# Antibody Fv replacements against a Sel1 repeat protein

The target was a Sel1 repeat family protein from Plectus sambesii, or possibly one domain of it. The site was mostly helical, with a short loop, and mixed alanines, leucines and methionines with polar and charged side chains.

Target sequence: MYGMGKGVPQSDEEAVKWSRKAAEQGYAEAQFIMGMMYQEGKGVPQSDEEAVKWYKKAAGQGLAEAQANLGVMYQNGQGVPRSDEEAVKWYKKAAGQGLAEAQAYLALINMEKPGDQ

Starting Fv: VH: EVQLVESGGALVQPGRSLRLSCAASGFTFSNYIMHWVRQAPGKGLEWVSGILGSGDTIGYADSVKGRFTISRDNAKNSLYLQVNSLRAEDTALYYCVKDELEEDSSGIVYAYLDYWGQGTLVTVSS VL: DIVMTQFPLSLPVTPGEPASISCRSSQSLVFSSGNTYLDWYLQKPGQSPQLLIYLYSNRFSGVPDRFSGSGSGTDFTLKISRVEAEDVGVYYCMQSYKGYTFGQGTRLEIK

Computed backbone of the complex, before any changes:
């Protein structure tokens, strides 16, 4: 729920408008929401590059959820060059804050696969 | 079939140490997060600690930080909990617990605690 | 830390009747993936806990369909549509969104 004034936004564009204002004021949760909206193209043209920029801001403030999503972006090469090494670094930060989804991603990355040693 | 067998629980005096062990079989041990969960007599469940397949610790409950150390030996399919500076409130049945790891069709990853051992009893008598 | 609160703590039930157990978290358990990190466990007398429901509404393998989970981001319900004698035990909710925290438990007894 991002609304100010009369309550809930009526559309994705209204939600983006309110979230952007808060994100520009430095609120990490709003920066995370902006990242998700760009990643999904909700209320803004889809852009992995813009999503990463916003996720980096929120993750840099220590938001575990943004750190996990930034890890996913590196793992998949979305908006940044693909890098398992960078993904693991960000997943470790989120997992160190107790975020179970980041712990699960770390477990998956290290899982034995067909053809691996 | 997944099997988790805990050992090492004993009756000890306050301030002493124990090493709890869990022998795992029936799955590729090194792939899964493992946990210790404890239950004081007549009380509820309390998560104690967890550890990734890599050996990196995922954390400790505040009540045991600095006193307990989780570890694993993947070559021996074994999970450990070193329990130091034991207190009366550490009296509990200690369960070895497996985490399951799944990825759905959308690529979203999640985990849940699917198998529990029978537990090993630590009694700290003051 | 996320606090989990269960009610009731004691639940006497007549066999064949429905039962409902509530669990409330101190903050939302919904992650951006859409996953809601709330699980339910049953500990039968003298046994280890066993998983019933994961991700708030998914029945674990082998769990009878009389068990169902539902809820929102902070308020969750485990329902048993018709209680049977083997359902006796203590039911725990657990959050695994951030850290791992169990509710106090609900003791279900046949009256």

All structures and binding outcomes here were computational predictions, and none came from an assay. Residues were numbered sequentially along each chain, not by an antibody scheme, with heavy and light marking the binder's chains. A script made each mutant from the best design so far, called the parent sequence.

## Heavy N31T

Heavy Asn31, in CDR-H1, lay against target Met111 and Glu112 and hydrogen-bonded to the latter's backbone. Its replacement with threonine scored far below the parent sequence.

Threonine only grazed target Ala107 and Met111, and light Lys98 lost contact with target Gly98. The shorter, branched side chain probably could not reach the backbone as the amide had.

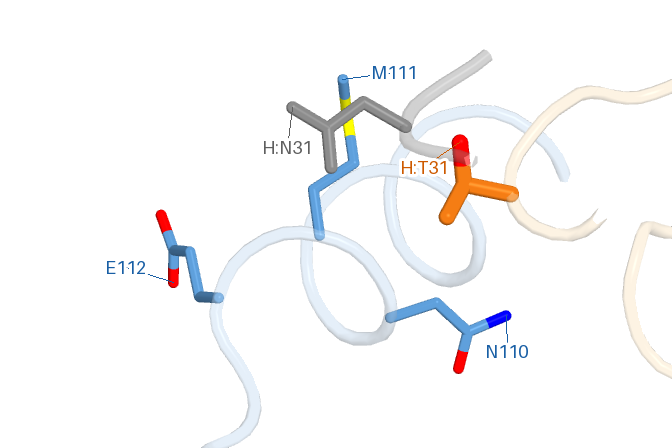
Heavy N31T beside target Asn110, Met111 and Glu112, with the old side chain gray, the new one orange and target residues blue. Dashes in these pictures mark polar contacts in a single prediction; only those that persist from model to model count as bonds in the text.

## Light F31V

This mutant put valine in place of light Phe31, a CDR-L1 residue resting on target Glu65, Leu99 and Glu101. It was predicted to be strongly deleterious.

No reliable binding arrangement emerged. Valine is hydrophobic, but was probably too small to cover the leucine and glutamate side-chain carbons that the ring had spanned.

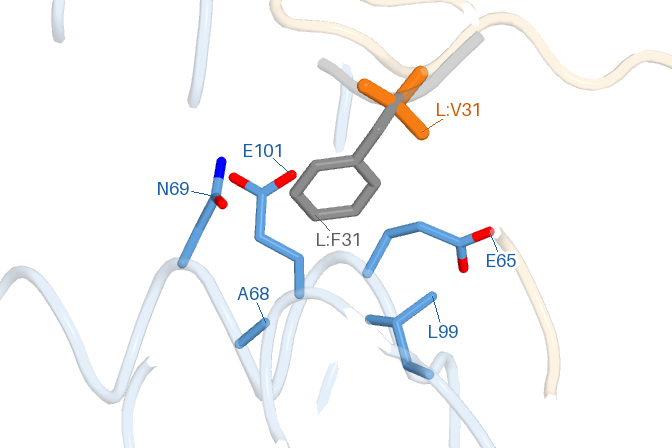
Light F31V overlaid on the parent pose, with target Glu65, Leu99 and Glu101.

## Heavy Y110F

Heavy Tyr110, in CDR-H3, made only glancing contact with target Ala104. Phenylalanine, which lacks its hydroxyl, scored above the parent sequence and was carried forward.

The new ring touched target Ala104 just as lightly, so the contacts did not explain the gain. A less polar ring may have suited the loop's own packing.

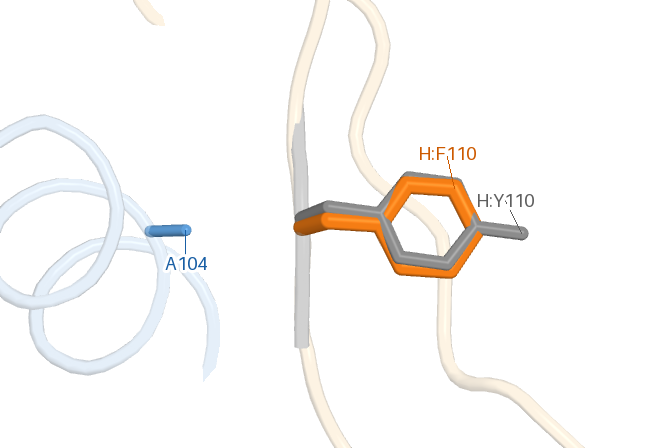
Heavy Y110F beside target Ala104.

## Heavy I58Y, light F31H and light K98R

Tyrosine replaced heavy Ile58 (CDR-H2), which touched target Gln103. Histidine replaced light Phe31 over target Glu65, Leu99 and Glu101, and arginine replaced light Lys98 (CDR-L3) beside target Gln97 and Gly98. The combination scored far below the parent sequence.

The Fv could not be placed with confidence. Added bulk or a more polar ring might have been responsible, but this mutant did not separate the effects.

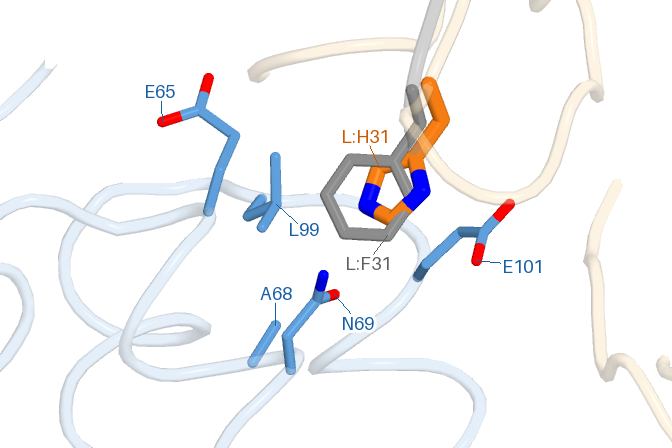
Light F31H with target Glu65, Leu99 and Glu101.

## Heavy I33F, heavy I58Y and light S33Y

Heavy Ile33 (CDR-H1) contacted target Gln103 and Ala107, heavy Ile58 also met that glutamine, and light Ser33 (CDR-L1) hydrogen-bonded to target Glu101. Making all three aromatic was predicted to be highly deleterious.

The modelled complex was too uncertain to assign contacts. The rings may have crowded a close-fitting interface, though none could be blamed individually.

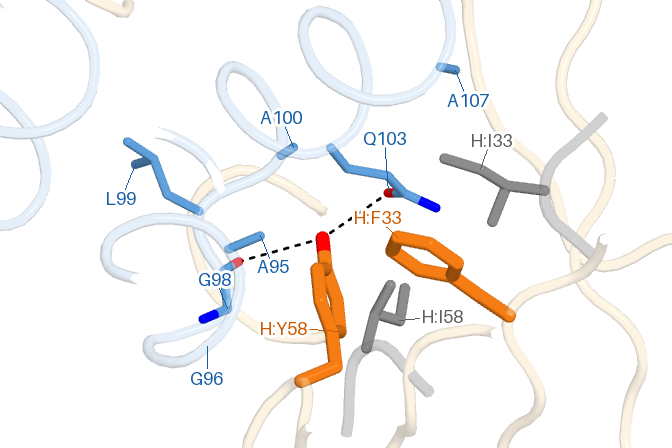
Heavy I58Y and I33F near target Ala95, Ala100, Gln103 and Ala107.

## Light F31H

Here histidine was the only replacement, at the spot where light Phe31 covered target Glu65, Leu99 and Glu101. The mutant scored far below the parent sequence.

It gave no dependable pose, so this change alone could reproduce the loss seen in the earlier combination. Together with valine, it suggested that the position needed a side chain both large and nonpolar.

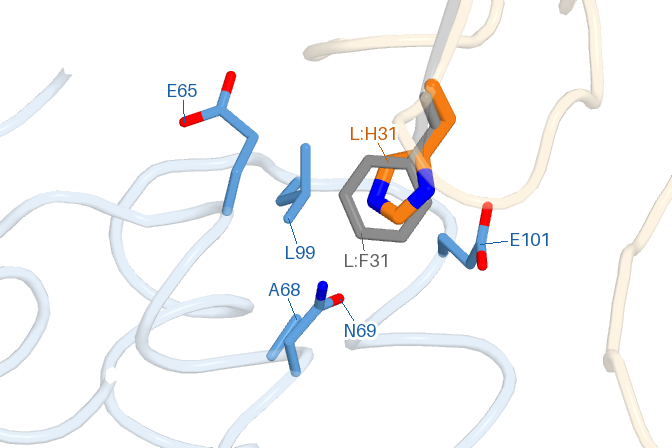
Light F31H among target Glu65, Ala68, Asn69, Leu99 and Glu101.

## Light K98E

Light Lys98 ran alongside target Gln97 and Gly98, where a helix gave way to the loop. Reversing its charge with glutamate was predicted to be strongly deleterious.

Glutamate kept only the contact with target Gly98, and the Fv shifted. A negative charge may have been unwelcome near the backbone carbonyls at the helix end, and the shorter reach may also have mattered.

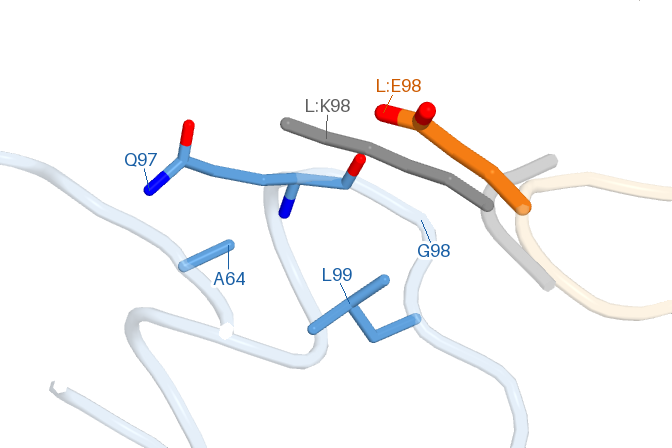
Light K98E with target Ala64, Gln97, Gly98 and Leu99.

## Heavy G107Q

Heavy Gly107, in CDR-H3, just brushed target Tyr105. With glutamine there, the design scored below the parent sequence.

The contact stayed marginal and offered no explanation. Glycine permits backbone angles that other residues disfavor, and the loop may have relied on that freedom.

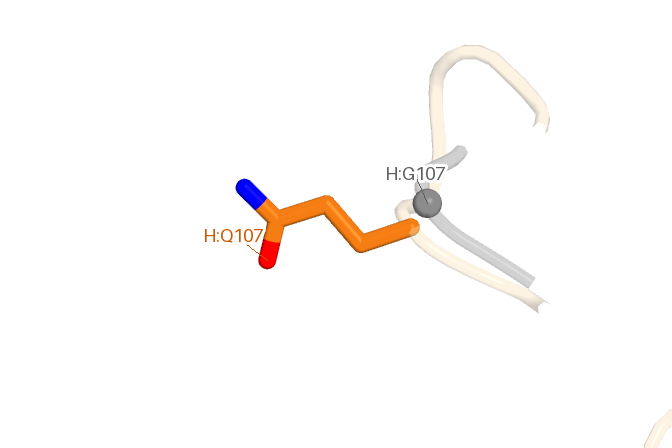
Heavy G107Q, with no target residue close enough to be drawn.

## Light S96F

Phenylalanine replaced light Ser96, a CDR-L3 residue that scarcely reached target Ala100. The replacement was predicted to be deleterious.

Both the new ring and light Tyr37 now pressed against target Ala100, so the added contact did not account for the outcome. Fitting the ring may have strained neighboring binder residues.

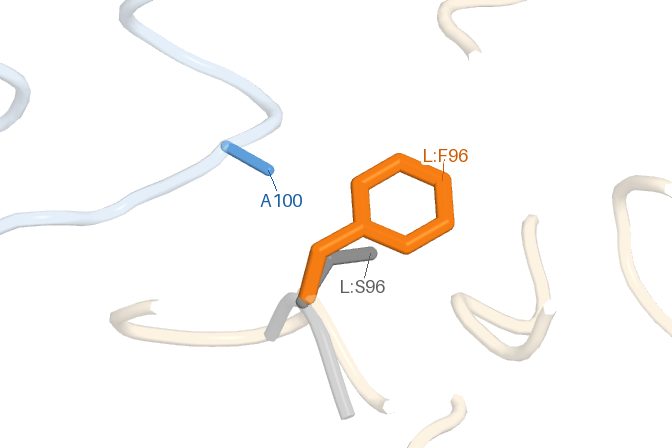
Light S96F beside target Ala100.

## Light S33T

Light Ser33, hydrogen-bonded to target Glu101, was changed to threonine, which adds a methyl group. This mutant scored below the parent sequence.

Threonine kept the bond and also leaned on the glutamate, leaving no obvious cause among the contacts. The methyl may have worsened the bond's geometry or shielded the carboxylate from water.

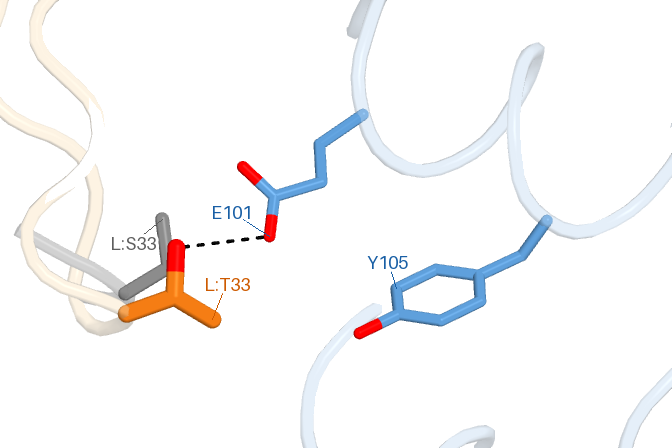
Light S33T with target Glu101 and Tyr105.

## Heavy L52N, S54T and V109E

In CDR-H2, heavy Leu52 rested on target Leu106, and heavy Ser54 skimmed target Asn110. In CDR-H3, heavy Val109 met target Ala104 and Tyr105. Replacing them with asparagine, threonine and glutamate, respectively, was predicted to be highly deleterious.

No trustworthy pose resulted. Putting polar groups against a nonpolar helix surface was a plausible cause, although no replacement was isolated.

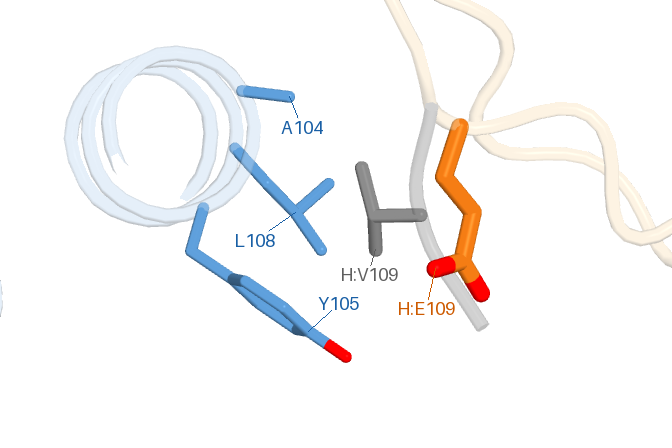
Heavy V109E overlaid on the parent pose, with target Ala104, Tyr105 and Leu108.

## Heavy S54G, light F31L and light Y97T

Heavy Ser54, near target Asn110, became glycine, and light Phe31, over target Glu65, Leu99 and Glu101, became leucine. Threonine replaced light Tyr97 (CDR-L3), which lay on target Glu65 and Leu99 and hydrogen-bonded to target Glu65 and the Ala100 backbone. The mutant scored far below the parent sequence.

Its position on the target was unresolved. Removing both rings from a shared patch probably cost packing, but each replacement's share remained unknown.

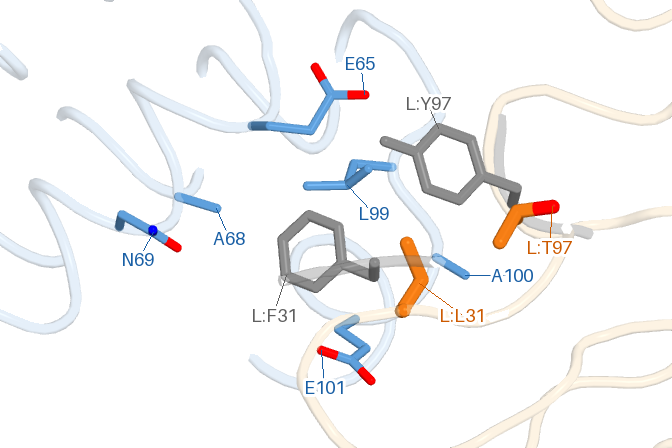
Light F31L and Y97T with target Glu65, Leu99, Ala100 and Glu101.

## Heavy V109P

Proline took the place of heavy Val109, against target Ala104 and Tyr105. It was predicted to be beneficial and joined heavy Y110F in the parent sequence.

Proline retained those contacts and also reached target Leu108. Heavy Ile108 settled against target Glu101, while light Asn35 lost its hydrogen bond to that residue. The compact ring probably fitted the nonpolar helix face and may have steadied CDR-H3.

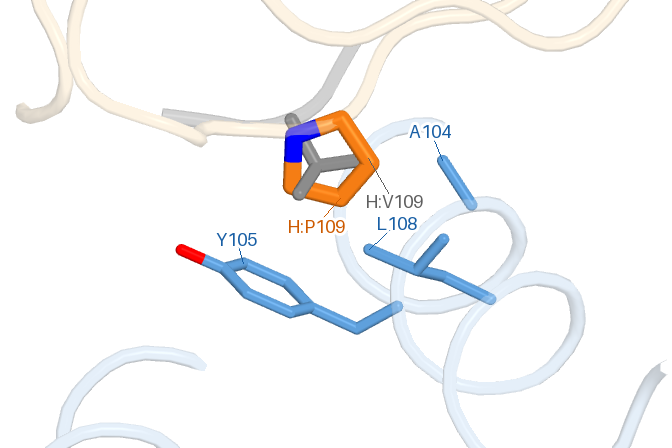
Heavy V109P with target Ala104, Tyr105 and Leu108.

## Heavy D99A, heavy L113M and light V30L

Heavy Asp99 and Leu113, in CDR-H3, became alanine and methionine, and light Val30, in CDR-L1, became leucine. None had touched the target consistently. The mutant scored above the parent sequence, and all three replacements were kept.

The new residues had no persistent target contacts to explain the gain either. An effect on loop shape or internal packing was possible, with the credit belonging to the set.

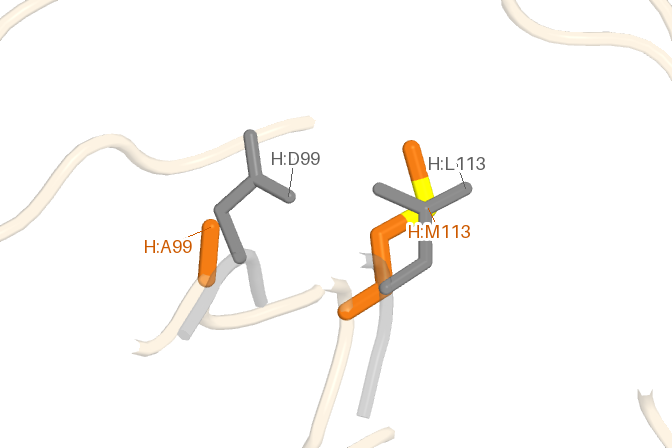
Heavy D99A and L113M, with no target residue near enough to be drawn.

## Light Y97W

Tryptophan replaced light Tyr97, which covered target Glu65 and Leu99, hydrogen-bonded to that glutamate and paired its backbone with that of target Ala100. The change was predicted to be deleterious.

Tryptophan preserved the packing but lost the hydrogen bonds, while light Lys98 gained contact with target Leu99. Tyrosine's hydroxyl probably mattered, and the larger ring may have displaced the backbone.

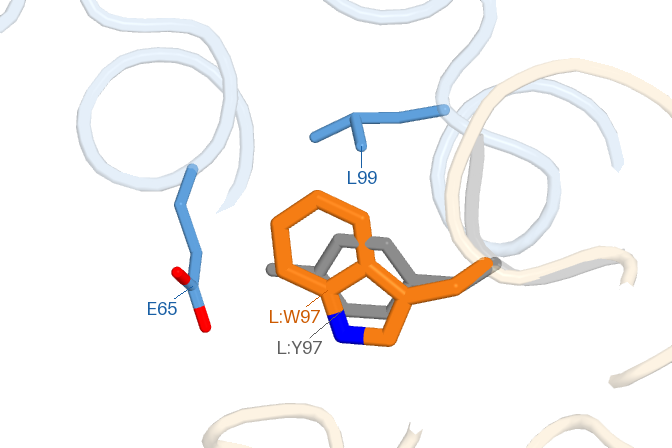
Light Y97W beside target Glu65 and Leu99.

## Heavy E103R

Heavy Glu103, a CDR-H3 residue lying against target Leu108, was changed to arginine. The replacement was predicted to be about neutral and was not kept.

Arginine maintained that contact and formed a salt bridge with target Glu112, while heavy Thr57 came against target Ala95. The bridge may have only repaid the cost of desolvating and ordering flexible charged groups.

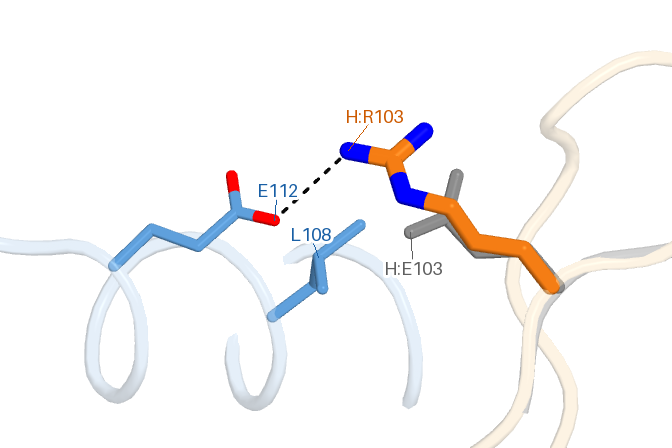
Heavy E103R with target Leu108 and Glu112.

## Heavy L52I, P109E and F110M

Isoleucine replaced heavy Leu52, then touching target Gln103 and Leu106. Glutamate replaced heavy Pro109 on target Ala104, Tyr105 and Leu108, and methionine replaced heavy Phe110, which grazed target Ala104. This mutant scored far below the parent sequence.

No convincing complex was predicted. As in the earlier mutant with glutamate at heavy position 109, a charge on the nonpolar patch was a likely cause, but other replacements accompanied it both times.

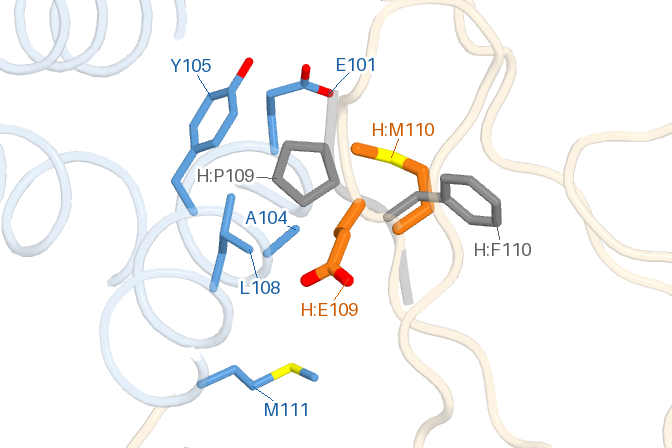
Heavy P109E and F110M near target Ala104, Tyr105 and Leu108.

## The resulting design and the target's preferences

The best design carried heavy D99A, V109P, Y110F and L113M with light V30L, and scored far above the starting Fv.

Final Fv: VH: EVQLVESGGALVQPGRSLRLSCAASGFTFSNYIMHWVRQAPGKGLEWVSGILGSGDTIGYADSVKGRFTISRDNAKNSLYLQVNSLRAEDTALYYCVKAELEEDSSGIPFAYMDYWGQGTLVTVSS VL: DIVMTQFPLSLPVTPGEPASISCRSSQSLLFSSGNTYLDWYLQKPGQSPQLLIYLYSNRFSGVPDRFSGSGSGTDFTLKISRVEAEDVGVYYCMQSYKGYTFGQGTRLEIK

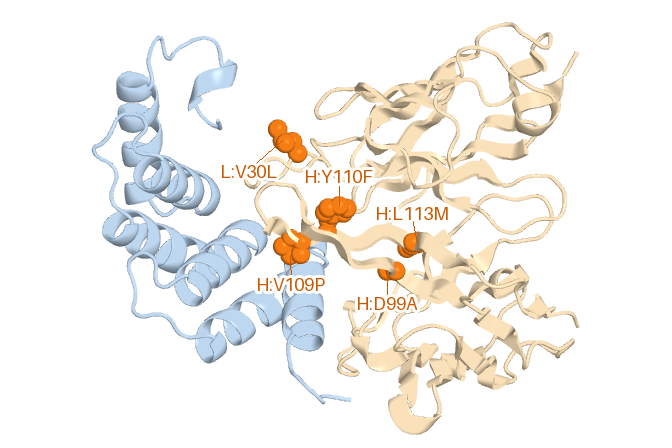
The whole final complex, with the target pale blue, the binder pale orange and side chains that differ from the start as orange spheres.

On the light chain, the predictions favored the nonpolar ring of Phe31 and the hydroxyl-bearing ring of Tyr97 over target Glu65 and Leu99. They preferred small serines at light positions 33 and 96, and lysine over glutamate at light position 98. In the final model, light Ser33 and Tyr37 hydrogen-bonded to target Glu101, light Ser32 to target Asn69, light Tyr100 to target Gln103, and the light Gly99 backbone to target Gly98.

On the heavy chain, nonpolar Ile33, Leu52, Ile58, Leu101 and Pro109 covered the target helix from Gln103 to Met111, and heavy Asp56 formed a salt bridge with target Lys92. Predictions for single replacements favored heavy Asn31, Gly107, Pro109 and Phe110: an amide reaching the target backbone, and a CDR-H3 combining glycine with nonpolar rings.

The predictions disfavored a smaller or more polar residue at light position 31 and, in combinations only, aromatics at heavy positions 33 and 58 or glutamate at heavy position 109. Extra contacts alone did not ensure better predicted binding. The favored approach was to preserve the light chain's aromatic and hydroxyl contacts while refining CDR-H3 with nonpolar side chains.